The target was the protein component of ribonuclease P: MMRKRAEFLAARNGTRINGRTVRLEMRRRDPGEAGETPRVGFTVTRKIGGAVVRNRAKRRLREAVRLAAARDMRPLHDYVIISKPDVLTAPFSALCEDLRQVIARAHGRAARTGPEQTPGHRGQPSPKRSHG

The starting binder was a nanobody (VHH) of 122 residues: EVQLVESGGGLVQPGGSLTLSCAASGFTFRIYAMAWYRQAPGKKRELVAGITDRGSTVYMDSVKGRFTISRDNAKNSVYLQMNSLRAEDTAVYYCAANWGDDDFEEDFMDYWGQGTLVTVSS

In silico complex, binder last:
């Protein structure tokens, strides 16, 4: 579970994927950073609603990770899951599917571009390729 | 069902003015950033102007001082006032909506309208 603000900020500079119910920010940890296991952070903005609504959104996302998406997460990677408003109303199965798809797309994109192509180059989108 | 419906396009002479409107439904409009994009024949679609949920605005350089984006949360509408129109402003104009605080990257727009044609010709 990610808790440190610096880890959330570092993921913003990583691979970013826009899904239907969530946005994913993912990065591979640098050599020498501690910890091997995947780390997951959740961001639920105040725009979605009050504390009860935000806690419900976060609980739904944690459950979707636990039941569906965690098996697709890799060692040495940080994943920040940012809720979109549809997270509250989507069927749980759709939330799980969306989360798995954004993780798969993130790893596919990272494999094409390598670790040296950082988020500072977001204004230069990479070409899309099937099985690159 | 989300809908973004543009209106106000048409034929106008160089130097003229038009106001584009985009009516939104099916989502909580006030918490979305809104944008106008345009696509001229044979060119990539490009951001014209954007307005955040908090009212901050951005403009492409070639329209600064001529175009003004605004929003009315009570009417779930976003507007583009276009003044001093030039032939190069001829394009299909699209309304788009984005969740989040990020910049107005095309890939991050969640919803798109069908477009309204603006033709600037004498």
């Amino acid at each position: 579970m990610m808790r440190k603000r610096a880890e959330f900020l570092a993921a913003r500079n990583g691979t970013r994927i826009n899904g239907r119910t969530v946005r994913l920010e993912m990065r591979r940890r640098d050599p020498g950073e501690a910890g091997e296991t995947p780390r997951v952070g959740f961001t639920v903005t105040r725009k979605i609603g009050g504390a009860v609504v935000r806690n419900r959104a976060k609980r739904r996302l944690r459950e979707a990770v636990r039941l569906a998406a965690a098996r697709d997460m890799r060692p040495l990677h940080d994943y920040v899951i940012i809720s979109k408003p549809d997270v509250l109303t989507a069927p749980f199965s759709a939330l799980c599917e969306d989360l798995r798809q954004v993780i798969a797309r993130a790893h596919g994109r990272a494999a094409r571009t390598g670790p040296e192509q950082t988020p500072g180059h977001r204004g230069q989108p990479s070409p899309k390729r099937s099985h690159g | 069902e989300v809908q973004l419906v543009e209106s106000g396009g048409g034929l106008v002479q160089p130097g003229g003015s038009l106001t584009l409107s985009c009516a939104a439904s099916g989502f909580t409009f006030r918490i979305y950033a809104m944008a106008w994009y345009r696509q001229a024949p044979g060119k990539k679609r490009e951001l014209v102007a954007g307005i955040t949920d908090r009212g901050s605005t951005v403009y492409m350089d070639s329209v600064k001082g001529r175009f003004t984006i605004s929003r009315d949360n009570a009417k779930n509408s976003v507007y583009l006032q276009m003044n001093s129109l030039r032939a190069e402003d001829t394009a299909v104009y699209y309304c788009a909506a984005n969740w989040g605080d990020d910049d107005f990257e095309e890939d991050f727009m969640d919803y798109w309208g069908q477009g309204t044609l603006v033709t600037v010709s004498s």

The site was rich in positive charge. Target strands presented Arg16, Asn18 and Arg23, helices supplied Lys47, Ile48 and Pro85, and a loop carried Lys84. The binder met this surface chiefly through CDR3, its third complementarity-determining region, where Trp99 and Phe108 provided aromatic packing and Asp101 and Asp110 formed salt bridges. Ile31 and Tyr32 of CDR1 and Asp53 of CDR2 completed the interface. Residues are numbered sequentially along each chain, without an antibody numbering scheme.

Nothing was assayed, and every structure and effect on binding was a model's prediction. Each trial was made from, and compared with, the best design up to that point, called the parent sequence.

The first trial, p.Asp53Glu/p.Gly100Gln, altered a CDR2 aspartate that formed a salt bridge with target Lys47 and a CDR3 glycine that grazed the same lysine. Modeling suggested that the binder lost affinity, and the variant could not be placed reliably on the target. Glutamate preserved the charge but may have carried it too far, or glutamine may have crowded a loop that relied on the small size and flexibility of glycine. The two effects could not be separated.

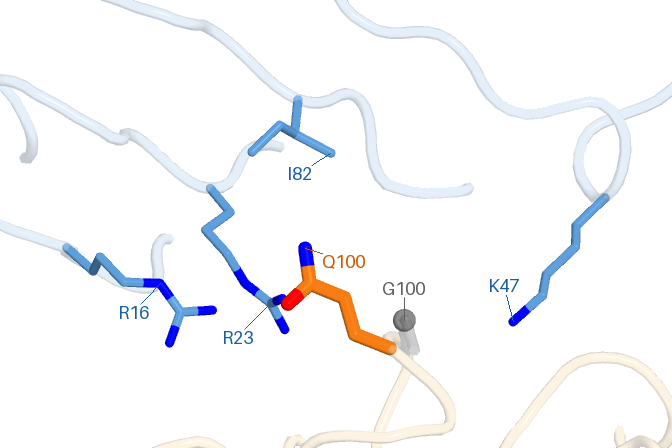
The p.Gly100Gln mutation is laid onto the parent pose near target Arg16, Arg23, Lys47 and Ile82, with the old residue gray, the new one orange and the target's residues blue. The close-ups each come from a single predicted structure, whose polar contacts are dashed; the text counts only contacts that most of the models share.

The next trial introduced p.Glu106Pro into CDR3, where the glutamate had no steady contact with the target. The change seemed to do little to predicted binding, and the parent sequence was kept. The pose shifted, but proline found no lasting partner either, suggesting that this position could tolerate both a lost charge and a stiffer backbone.

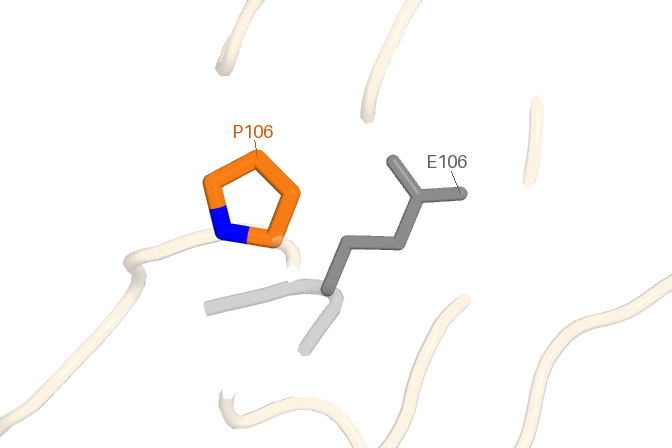
The p.Glu106Pro mutation is shown, with no target residue close enough to be drawn.

In p.Phe108Arg/p.Asp110Lys, two CDR3 residues became basic. Phe108 had rested against target Arg16, Asn18 and Arg23, while Asp110 had made a hydrogen bond to Asn18 and a salt bridge with Lys84. When these mutations were put into the binder, predicted affinity fell, and no dependable pose emerged. Repulsion from the target's arginines and lysine was a likely cause, although the loss of aromatic packing could also have contributed.

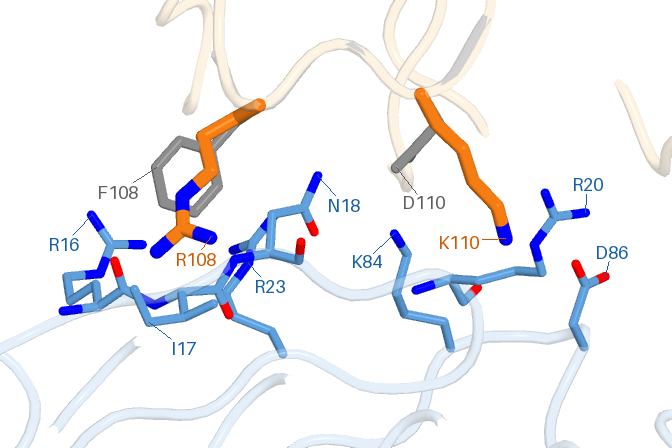
The p.Phe108Arg/p.Asp110Lys variant is laid onto the parent pose beside target residues including Arg16, Asn18, Arg23 and Lys84.

The p.Asp107Gln/p.Phe108Glu trial replaced the same phenylalanine with an acid and neutralized its neighbor, which had only brushed target Asn18. In the model, this mutant looked like a step backward, and its position on the target was uncertain. Glutamate offered a charge complementary to the target's arginines, but perhaps could not replace a flat ring lying against their side chains. The removal of charge at position 107 may have shared the blame.

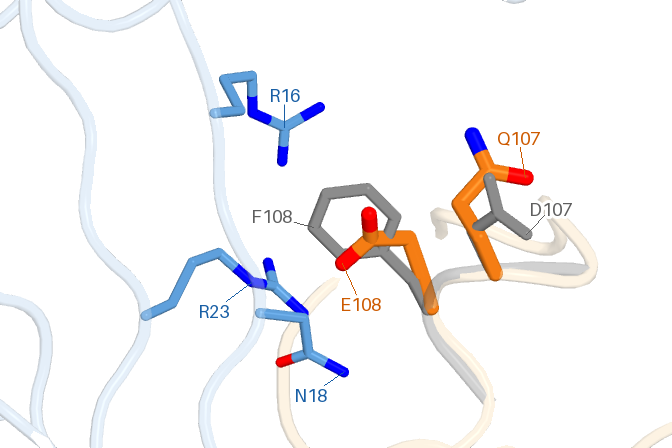
The p.Asp107Gln/p.Phe108Glu variant is laid onto the parent pose with target Arg16, Asn18 and Arg23.

The mutation p.Arg54Asp reversed the charge of a CDR2 residue that had no consistent target partner. In this variant, the computed interaction was weakened, leaving no trustworthy pose. The contacts did not explain the loss, but making the binder more acidic was evidently not enough to suit a basic target.

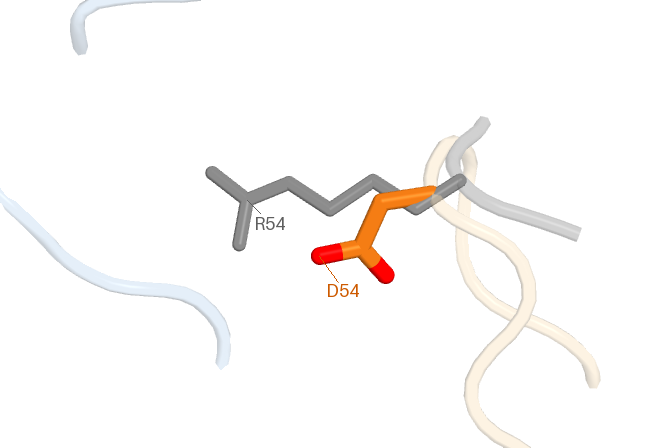
The p.Arg54Asp mutation is shown, with no target residue within drawing distance.

In CDR1, p.Tyr32Trp enlarged an aromatic residue that lay against target Pro85. The mutation appeared to improve predicted binding and entered the parent sequence. Trp32 still packed against Pro85, while the pose shifted and binder Asp101 gained a salt bridge with target Arg16. Proline rings associate favorably with aromatic faces, and the broader indole plausibly offered a better seat, though the adjustment elsewhere may also have helped.

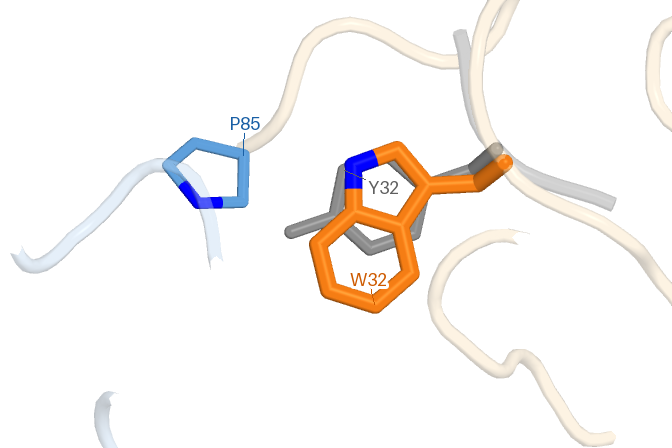
The p.Tyr32Trp mutation is shown beside target Pro85.

The following trial, p.Trp99Gln, changed a CDR3 tryptophan that packed against target Lys47, Ile48, Lys84 and Pro85 and made a hydrogen bond to the backbone of Ser83. Modeling suggested that the binder lost a great deal of affinity, and no reliable complex was obtained. Glutamine can also donate a hydrogen bond, so the likelier deficit was the broad nonpolar surface of the indole.

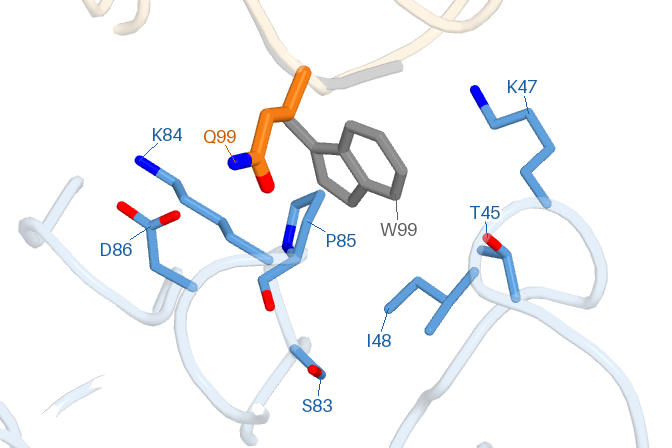
The p.Trp99Gln variant is laid onto the parent pose among target residues including Lys47, Ile48, Ser83, Lys84 and Pro85.

With p.Trp99Val/p.Glu105Ala, that tryptophan became a small branched residue, and a CDR3 glutamate without steady target contacts was shortened. The change seemed to hurt predicted binding severely, and the binder's placement became doubtful. Valine, although hydrophobic, was probably too small to span the surface from target Ile48 to Pro85. A contribution from Ala105 could not be excluded.

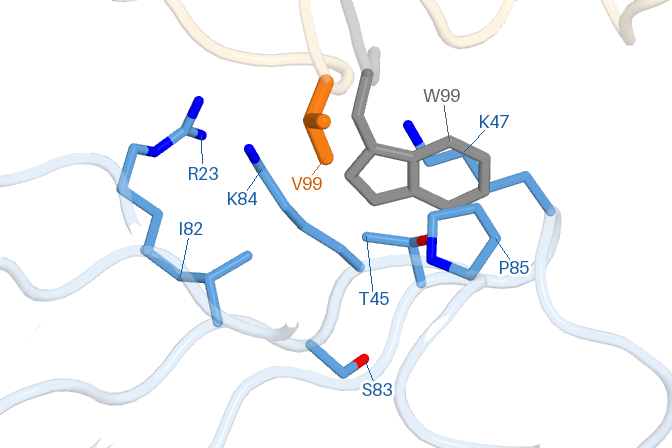
The p.Trp99Val mutation is shown with target residues including Arg23, Lys47, Ser83, Lys84 and Pro85.

The mutation p.Trp99Asp placed a carboxylate where the indole had touched target Lys47 and Lys84. When it was put into the binder, expected affinity fell sharply, again without a credible pose. Any attraction to the lysines apparently failed to repay the lost packing. Since polar, aliphatic and acidic replacements had all fared badly, the size and shape of tryptophan seemed to be what mattered.

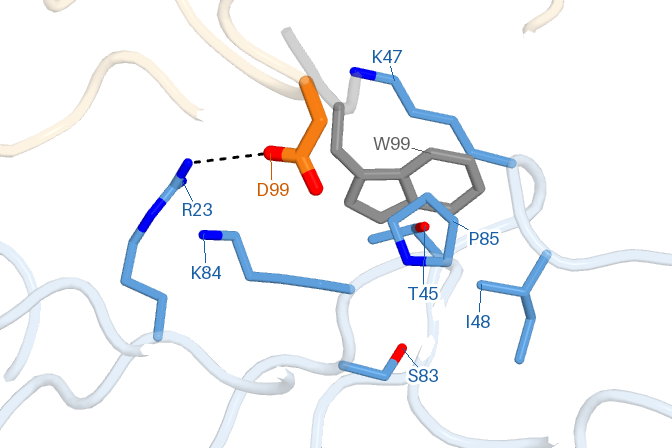
The p.Trp99Asp mutation is shown with target residues including Arg23, Lys47, Ile48, Lys84 and Pro85.

Next, p.Asp107Glu added a methylene group to the CDR3 aspartate that lightly touched target Asn18. The mutant looked like an improvement in the predictions and became the parent sequence. In a shifted pose, Glu107 made a backbone hydrogen bond to Asn18 and salt bridges with target Arg105 and Arg109, both in helical structure. Binder Asp101 meanwhile exchanged target Arg16 for Lys47. The longer side chain probably delivered its charge to arginines that aspartate had not reached.

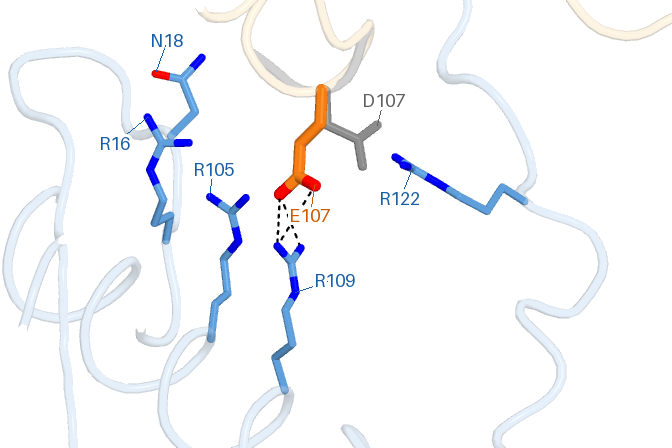
The p.Asp107Glu mutation is shown with the old binder laid onto the new pose, near target Arg16, Asn18, Arg105, Arg109 and Arg122.

The p.Ser56Arg/p.Phe104Trp trial changed residues in CDR2 and CDR3, neither of which steadily touched the target. In this variant, the modeled interaction was strengthened, and both mutations were carried forward. The new side chains also lacked steady contacts, but the pose moved, bringing binder Asp103 against target Arg23 and separating binder Asp101 from target Lys47. An indirect effect on loop conformation was possible, and neither mutation could be credited alone.

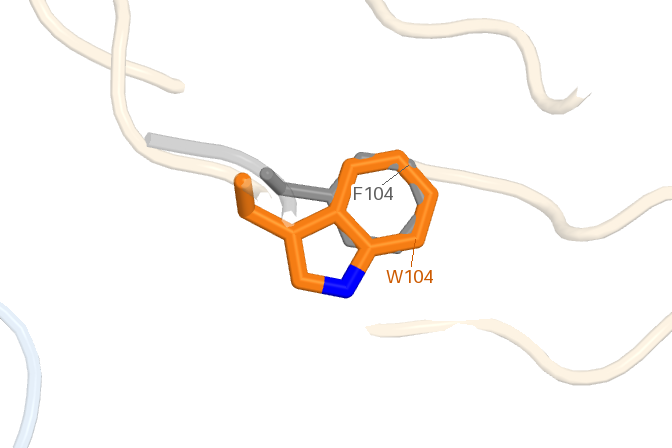
The p.Phe104Trp mutation is shown with the old binder laid onto the new pose and no target residue near enough to be drawn.

The mutation p.Trp32Tyr restored the original CDR1 residue in this newer background, replacing the indole that rested on target Pro85. It appeared to impair predicted binding, so tryptophan stayed. Tyr32 only skimmed Pro85 in the altered pose, and binder Tyr111 lost a hydrogen bond to target Asp86. Target Lys47 gained a backbone hydrogen bond with binder Trp99 and a salt bridge with binder Asp101, but these apparently did not compensate. The exchange had thus favored the larger ring in both directions.

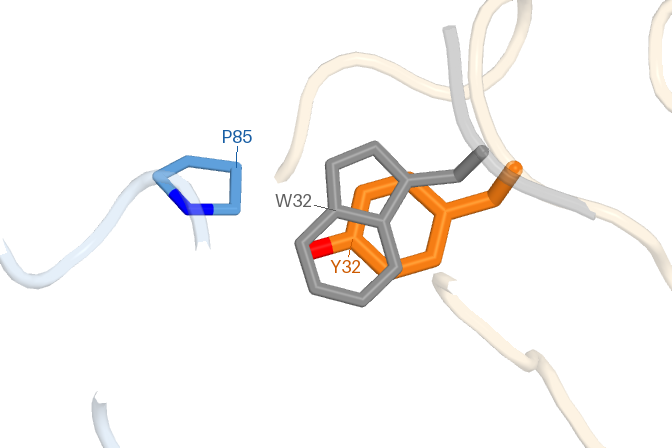
The p.Trp32Tyr mutation is shown beside target Pro85.

Also in CDR1, p.Arg30Lys exchanged one basic residue for another at a position without a stable target contact. Modeling suggested that the binder roughly retained its affinity, and the parent sequence was unchanged. Lys30 likewise made no lasting contact. The pose shifted and the bond between binder Tyr111 and target Asp86 disappeared, which implied that this bond was not essential.

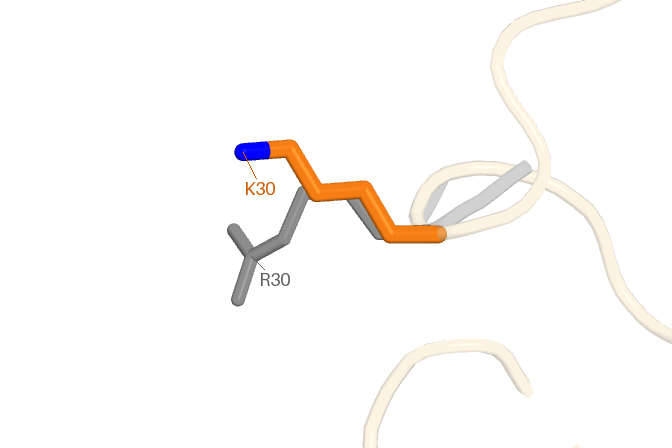
The p.Arg30Lys mutation is shown, with no target residue close enough to appear.

The p.Phe108Asn/p.Met109Leu trial replaced the ring lying against target Arg16, Asn18 and Arg23, along with a methionine in glancing contact with Asn18. The change seemed to hurt computed binding greatly. Asn108 packed against Arg16 and made a backbone hydrogen bond to Asn18 but no longer engaged Arg23, while Leu109 remained peripheral. As the pose moved, binder Asp53, Glu107 and Tyr111 lost their respective bonds to target Lys47, Asn18 and Asp86, although binder Trp99 gained a backbone hydrogen bond to Lys47 and binder Asp102 a salt bridge with target Arg12. Loss of the ring was the simplest explanation, but position 108 had not been changed in isolation.

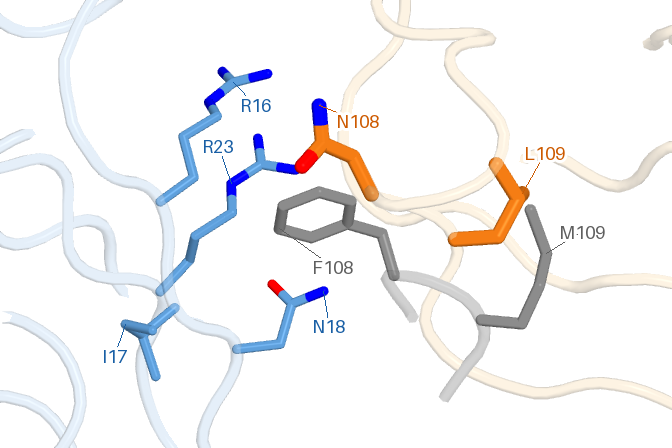
The p.Phe108Asn/p.Met109Leu mutations are shown with target Arg16, Ile17, Asn18 and Arg23.

The mutation p.Asp103Tyr replaced a CDR3 aspartate that formed salt bridges with target Arg16 and Arg23 and also packed against the latter. When it was put into the binder, predicted affinity held about level, and the mutation was not adopted. Tyr103 lay against both arginines and made a hydrogen bond to target Glu25. In the shifted pose, binder Ile31 and Tyr111 lost hydrogen bonds to target Lys47 and Asp86, respectively. The tyrosine's contacts apparently balanced these losses and the missing salt bridges, consistent with the ability of arginine to partner either acids or aromatic rings.

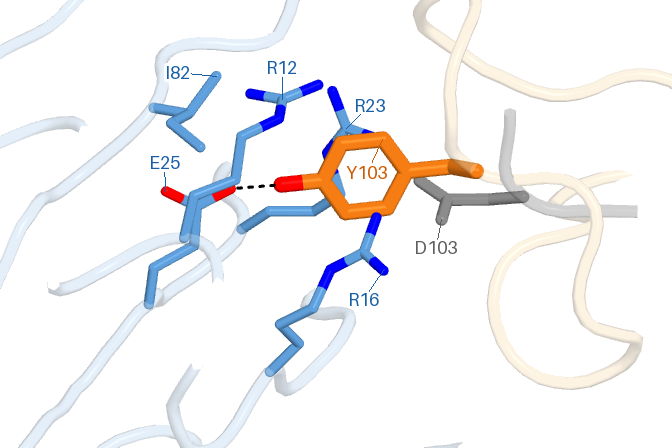
The p.Asp103Tyr mutation is shown with target Arg12, Arg16, Arg23, Glu25 and Ile82.

In p.Asp103Trp/p.Asp110Ser, the aspartate paired with those arginines became a larger aromatic, and the aspartate bonded to target Asn18 and Lys84 became a small neutral residue. The mutant looked like a large step backward in the model, with no convincing pose. Because position 103 had tolerated tyrosine, and the earlier variant lacking Asp110 had also fared poorly, suspicion fell on Ser110. Tryptophan might nevertheless have been too bulky at position 103.

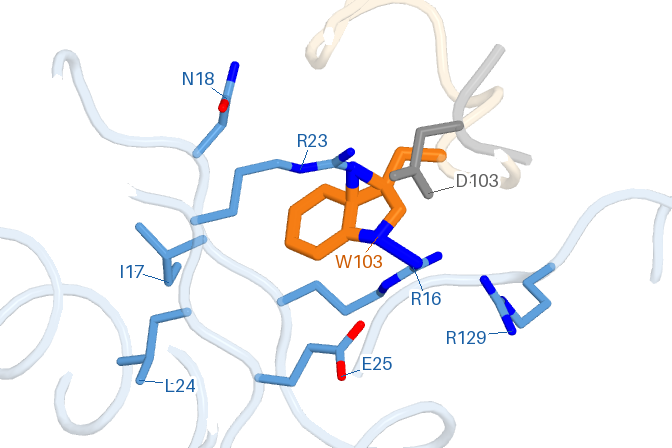
The p.Asp103Trp mutation is shown with target residues including Arg16, Asn18, Arg23 and Glu25.

The best design overall carried p.Tyr32Trp/p.Ser56Arg/p.Phe104Trp/p.Asp107Glu. It was predicted to bind far better than the starting nanobody, although confidence in its modeled interface was only moderate. Its sequence was: EVQLVESGGGLVQPGGSLTLSCAASGFTFRIWAMAWYRQAPGKKRELVAGITDRGRTVYMDSVKGRFTISRDNAKNSVYLQMNSLRAEDTAVYYCAANWGDDDWEEEFMDYWGQGTLVTVSS

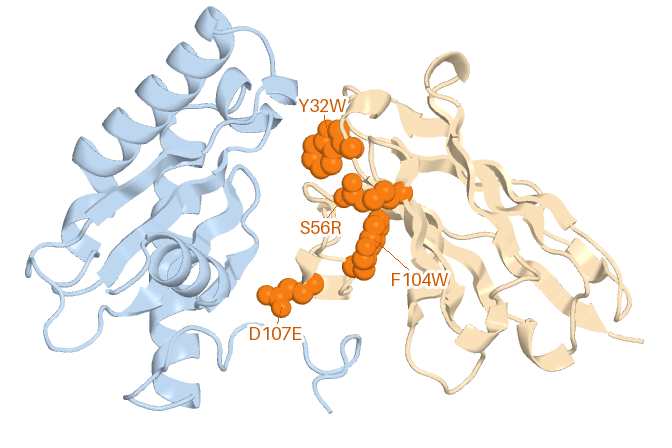
The whole final complex is shown with the target in pale blue, the binder in pale orange and the side chains that differ from the start as orange spheres.

Taken together, the predictions favored a binder with broad aromatic contacts flanked by well-placed acids. The clearest preferences were for tryptophan at position 99, against target Lys47, Ile48, Lys84 and Pro85, for tryptophan at 32, against Pro85, and for glutamate at 107, whose salt bridge with target Arg109 persisted in the final model. Paired mutations gave less direct support for keeping Phe108 against target Arg16, Asn18 and Arg23, Asp110 beside target Asn18 and Lys84, and Asp53 and Gly100 near target Lys47. Binder position 103 accepted either aspartate or tyrosine, while binder Arg56 and Trp104 were favored as a pair without steady contacts of their own. The predictions disfavored variants that traded the rings at 99 or 108 for smaller side chains, even acidic ones, that placed positive charges at 108 and 110, or that turned Arg54 into an acid.